# Design review: an antibody Fv against a Lactobacillales ABC transporter

The surface covered by this antibody Fv was mostly helical, with a short loop alongside, and mixed hydrophobic side chains with polar and charged ones. It belonged to an ABC transporter from Lactobacillales, of which the sequence below may be a single domain.

Target: MSEGVINAIDHLLEIINQYQIEDVNPQIKTLMNLKGFLDANGILDEREKLDVYKSLFPPHGGLSDIYYWDDDFETRKEVNDSIESALKIIANYLLDR

Starting design: VH: EVQLVQSGAEVKKPGSSVKVSCKASGGRFRQYAISWVRQAPGQGLEWMGGIIPYNGKTNYAQKFQGRVTITADESTSTAYMELSSLRSEDTAVYYCARGSALFGDSMESWGQGTLVTVSS VL: NFMLTQPHSVSESPGKTVTISCTRSSGSIGHSTWYWYQQRPGSAPTTVIYRNTVRPSGVPDRFSGSIDSSSNSASLTISGLKTEDEADYYCQSSDLETDILVFGGGTKLTVL

All structures and effects on binding were computed rather than measured, with each outcome reflecting how a structure prediction model judged the interface. Binder residues carry HC (heavy chain) or LC (light chain) and are numbered sequentially along each chain. Residues without either prefix belong to the target.

In the starting model, HC L102 of CDR-H3 lay against target L34, F37, L44 and V52, with HC F103 beside it on D51 and V52. HC Y54 covered G36, F37 and A40, while CDR-H1 hydrogen-bonded to the backbone of A40 and I43. The light chain met the target at P26 and K29.

## LC D99Y

Computed binding went down with LC D99Y, in CDR-L3. The aspartate had formed a salt bridge with target K29, whereas the tyrosine could not be placed reliably. Removing the lysine's negatively charged partner was a likely cause, and the starting design was retained.

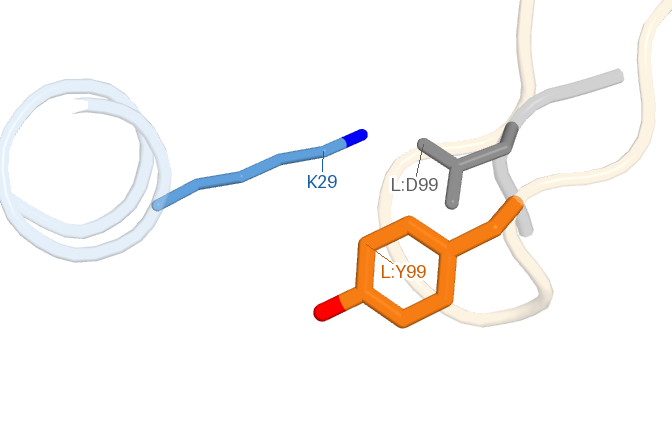
LC D99Y beside target K29, with the old side chain in gray, the new one in orange and the target in blue. These views use one predicted model apiece and draw its polar contacts as dashes; the description keeps to bonds found in a majority of the models.

## HC R28N + HC S100L

Combining HC R28N in CDR-H1 with HC S100L in CDR-H3 sent computed binding far down. The arginine had hydrogen-bonded to the backbone of target I43, and the serine had just grazed E48. Neither replacement had a dependable modelled position. Leucine may have been too bulky or too nonpolar beside the glutamate, but the two effects could not be separated. Both mutations were dropped.

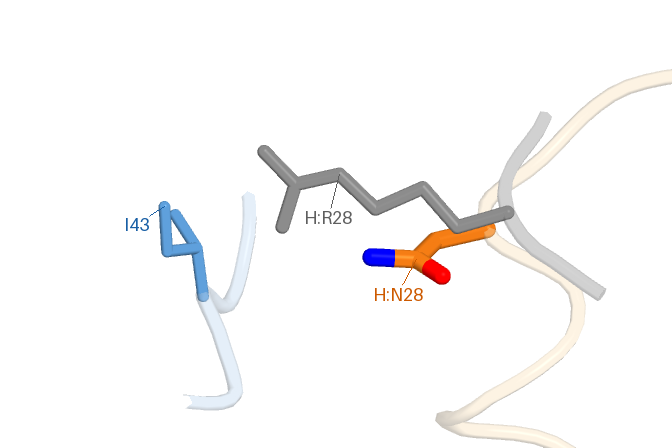
HC R28N with target I43.

## HC Q31E + HC F103K

For the candidate carrying HC Q31E + HC F103K, computed binding fell below that of the start. The glutamine had rested on target F37 and hydrogen-bonded to the I43 backbone, while the phenylalanine had lain against D51 and V52.

The new pose was uncertain, leaving only chemical inference. Glutamate lacks the amide's hydrogen-bond donor, and lysine replaces a broad nonpolar ring with a flexible, charged chain. Either could have hurt, and neither was kept.

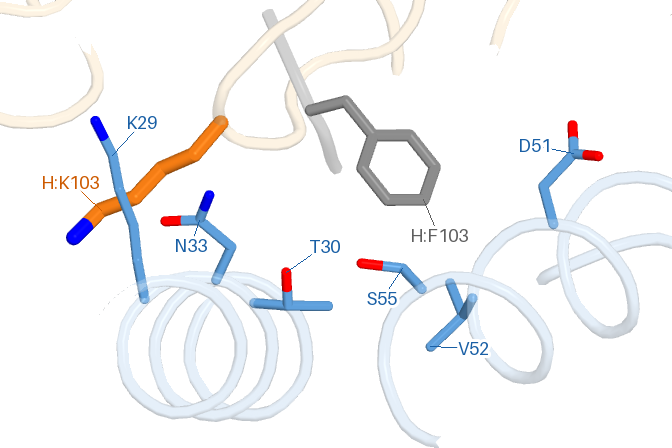
HC F103K laid onto the earlier design's pose, among target K29, T30, N33, D51, V52 and S55.

## HC Q31N

HC Q31N drove computed binding up by a large margin. Asparagine preserved the glutamine's contact with target F37 and its hydrogen bond to the I43 backbone, and added a hydrogen bond to E48. Across the interface, LC L96 also came to rest on N25.

The same amide on a side chain shorter by one carbon apparently fitted better between the target's loop and the helix bearing E48. This candidate became the best design so far.

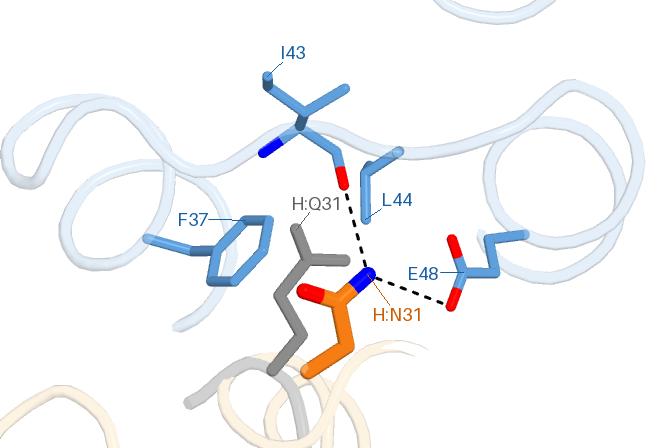
HC Q31N with target F37, I43, L44 and E48.

## HC N31H

Changing that position again, with HC N31H, brought computed binding down. Histidine touched target F37 and E48 and still hydrogen-bonded to E48, but lost the bond to the I43 backbone. Nearby, HC R28 exchanged its contact with I43 for a salt bridge to D45.

This suggested that the position worked best when it bonded to both I43 and E48, since glutamine and histidine had each managed only part of that. Asparagine stayed.

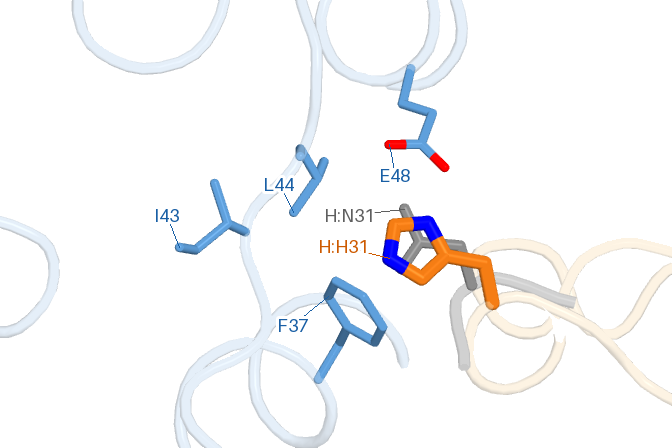
HC N31H with target F37, I43, L44 and E48.

## LC H31D + LC V54F

Computed binding stayed about level with LC H31D + LC V54F. In CDR-L1, the histidine had only brushed target D23 and P26, while aspartate hydrogen-bonded to N25. In CDR-L2, the valine had made no lasting contact, while phenylalanine reached K54 and P59. The added contacts did not explain the flat outcome, and the best design so far was unchanged.

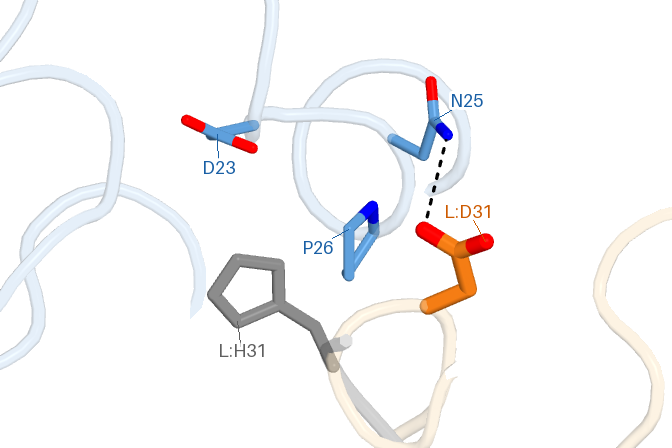
LC H31D with target D23, N25 and P26.

## HC R28S + HC Y54L

A steep drop in computed binding followed HC R28S + HC Y54L. The arginine had leaned on target I43. The tyrosine, in CDR-H2, had covered G36, F37 and A40 and hydrogen-bonded to the backbone of G36 and F37.

Neither new residue could be positioned with confidence. Leucine has no flat ring to lay over the helix at a glycine and no hydroxyl to offer its backbone, which may have mattered, although the serine could have contributed too. The pair was discarded.

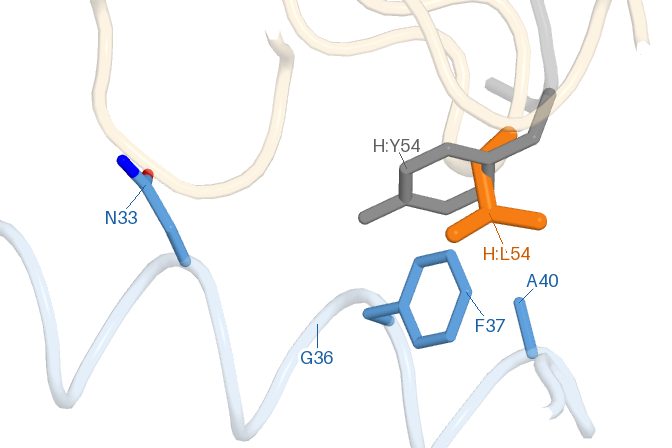
HC Y54L with target N33, G36, F37 and A40.

## LC Y50R

The framework mutation LC Y50R left computed binding essentially unchanged. Tyrosine had made glancing contact with target R47, and arginine instead formed a salt bridge with D51. Charge pairing often does little more than repay the cost of taking the charges out of water, which may have been the case here. The mutation was not carried forward.

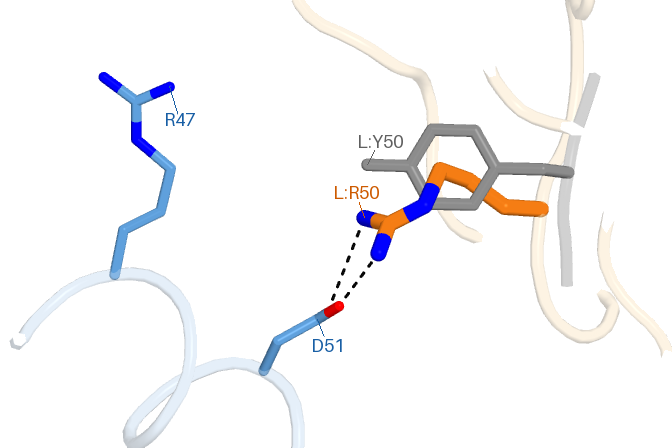
LC Y50R with target R47 and D51.

## LC T33F + LC Y50S

With LC T33F + LC Y50S, computed binding went up. The threonine in CDR-L1 had lacked a consistent target contact, whereas phenylalanine settled against P26. Serine gave up the tyrosine's faint contact with R47, and LC L96 lost its own contact with P26.

Aromatic rings pair well with proline, making the phenylalanine a plausible contributor, but the smaller serine may also have made room. Neither mutation was tested alone, and both entered the best design so far.

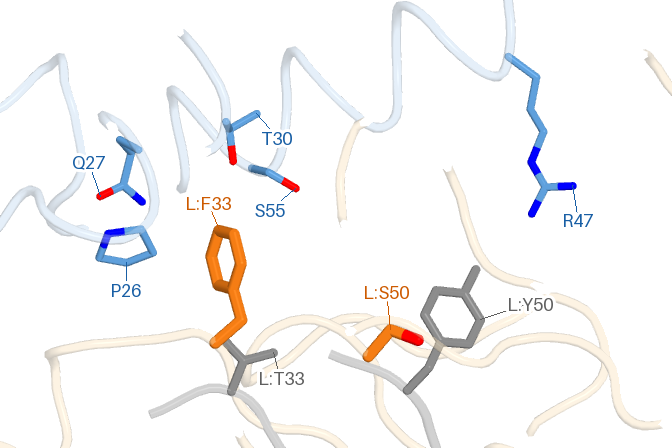
LC T33F + LC Y50S with target P26, Q27, T30, R47 and S55.

## HC R28Y

HC R28Y made little difference to computed binding. Arginine had lain against target I43 and hydrogen-bonded to its backbone, while tyrosine found no stable partner. Those contacts therefore seemed dispensable in this design.

That cast suspicion on HC S100L and HC Y54L in the earlier steep drops, without proving the case, since the arginine's replacements and the surrounding designs differed. The arginine was retained.

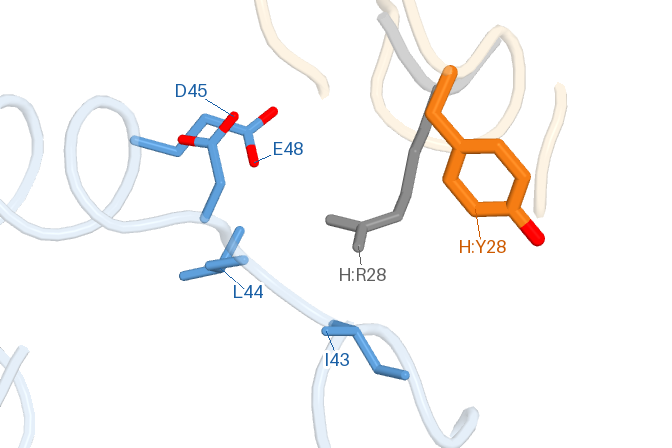
HC R28Y with target I43, L44, D45 and E48.

## LC H31D + LC V54F

Applied to the design that now carried LC F33 and LC S50, LC H31D + LC V54F raised computed binding. Aspartate hydrogen-bonded to target N25, where histidine had only skimmed N25 and P26. Phenylalanine lay against K54, where valine had held no regular contact. Elsewhere, HC L102 stopped packing against N33, as did LC L96 against K29.

The new contacts resembled those seen when this pair had been neutral, so they did not account for the difference. Its value apparently depended on the intervening light-chain mutations. This candidate became the best design so far.

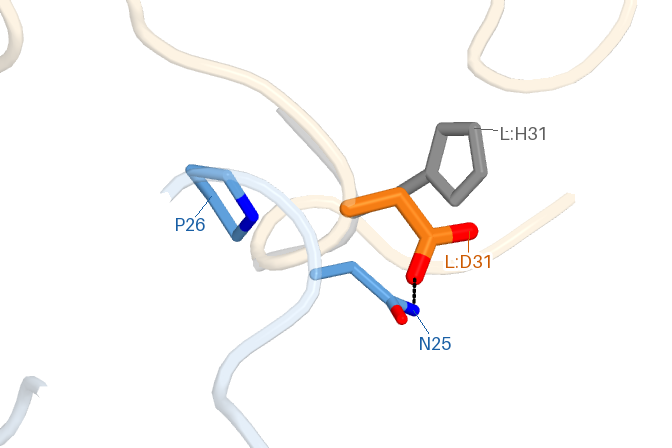
LC H31D with target N25 and P26.

## HC G104L + LC S32F

Computed binding declined when HC G104L in CDR-H3 was paired with LC S32F in CDR-L1. Leucine pressed against target N33, which glycine had scarcely reached, while phenylalanine stayed as marginal to P26 as serine had been. LC D31 gained packing against N25, but LC F33 lost a contact it had by then made with S55.

The added bulk may have disturbed the loops, or CDR-H3 may have needed glycine's backbone freedom. Both mutations were set aside.

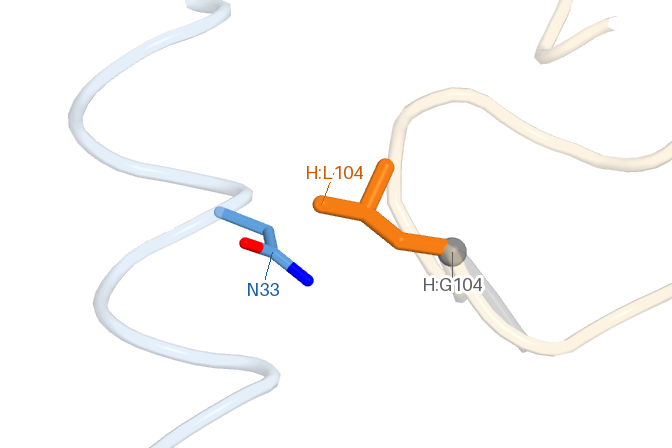
HC G104L with target N33.

## LC F33W

After LC F33W, computed binding held roughly steady. Tryptophan kept the phenylalanine's contacts with target P26 and S55, extended to Q27 and hydrogen-bonded to T30. The smaller ring apparently already supplied what this site rewarded, and phenylalanine remained.

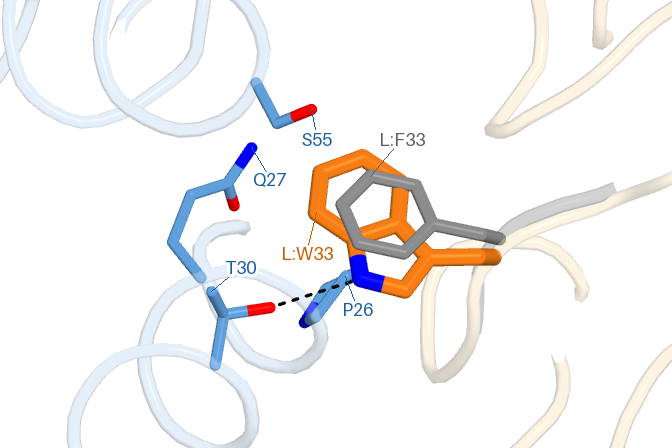
LC F33W with target P26, Q27, T30 and S55.

## LC L96G

Removing a CDR-L3 side chain through LC L96G hardly moved computed binding. The leucine's contact with target N25 disappeared, as did that of LC F33 with S55, but glycine preserved the backbone hydrogen bond to K29. The side chain thus seemed to add little overall. The mutation was not adopted.

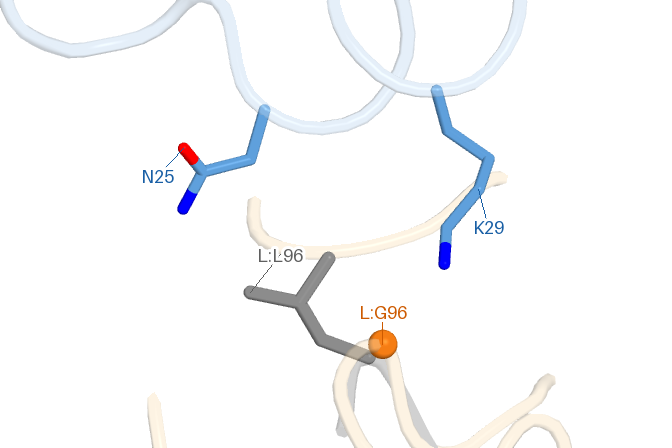
LC L96G with target N25 and K29.

## HC R30G + HC Y54F

HC R30G + HC Y54F lowered computed binding. In CDR-H1, glycine lost the arginine's hydrogen bond to the backbone of target A40 and only grazed F37. Phenylalanine stayed on F37 and A40 but lacked the tyrosine's contact with G36 and its hydrogen bond to the F37 backbone.

New packing of HC N31 against E48 and HC L102 against N33 did not compensate. The lost hydrogen bonds were a reasonable explanation, though each mutation's share was unknown. The pair was not kept.

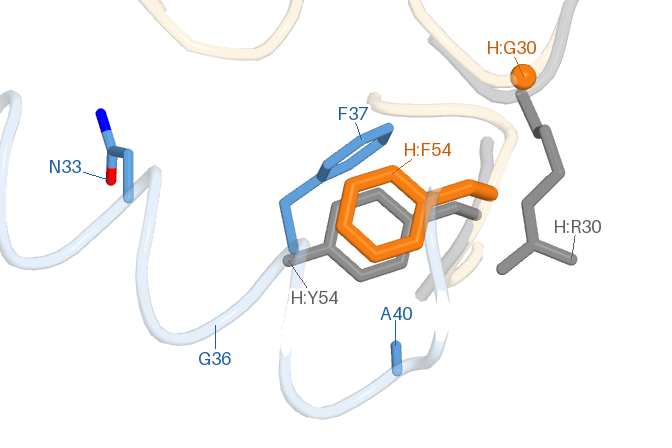
HC R30G + HC Y54F with target N33, G36, F37 and A40.

## HC Q31N + LC H31D + LC T33F + LC Y50S + LC V54F

The best design overall carried these five mutations. Its computed binding was far above that of the start, and its interface was predicted with confidence.

Final design: VH: EVQLVQSGAEVKKPGSSVKVSCKASGGRFRNYAISWVRQAPGQGLEWMGGIIPYNGKTNYAQKFQGRVTITADESTSTAYMELSSLRSEDTAVYYCARGSALFGDSMESWGQGTLVTVSS VL: NFMLTQPHSVSESPGKTVTISCTRSSGSIGDSFWYWYQQRPGSAPTTVISRNTFRPSGVPDRFSGSIDSSSNSASLTISGLKTEDEADYYCQSSDLETDILVFGGGTKLTVL

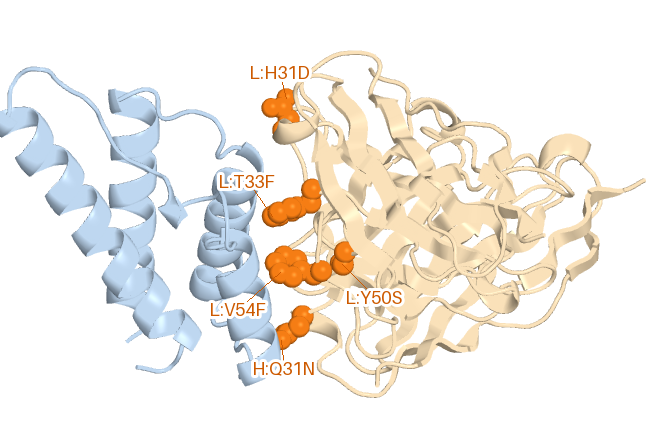
The whole final complex, with the target in pale blue, the binder in pale orange and side chains that differ from the start as orange spheres.

## What the predictions favored

The favored interface had a hydrophobic center, with HC L102, which was never varied, on target L34, F37, L44 and V52, and HC F103 on T30, D51, V52 and S55. The clearest single preference was for the short amide of HC N31, bonding to both I43 and E48. Paired mutations also supported keeping the ring and hydroxyl of HC Y54 and the long hydrogen-bond donor HC R30.

On the light chain, the predictions favored acidic LC D99 opposite target K29, and an aromatic ring, LC F33 or LC W33, against P26 in the company of small LC S50. With LC F33 and LC S50 in place, they also favored the combination of a hydrogen-bond acceptor, LC D31, at N25 and a ring, LC F54, at K54. HC R28 and LC L96 each tolerated a very different side chain.

The predictions argued against tyrosine in place of LC D99 and histidine in place of HC N31. On the less direct evidence of paired mutations, they also disfavored charge at HC positions 31 and 103, and bulk at HC S100, HC G104 and LC S32. Extra contacts alone were a poor guide to whether computed binding would go up.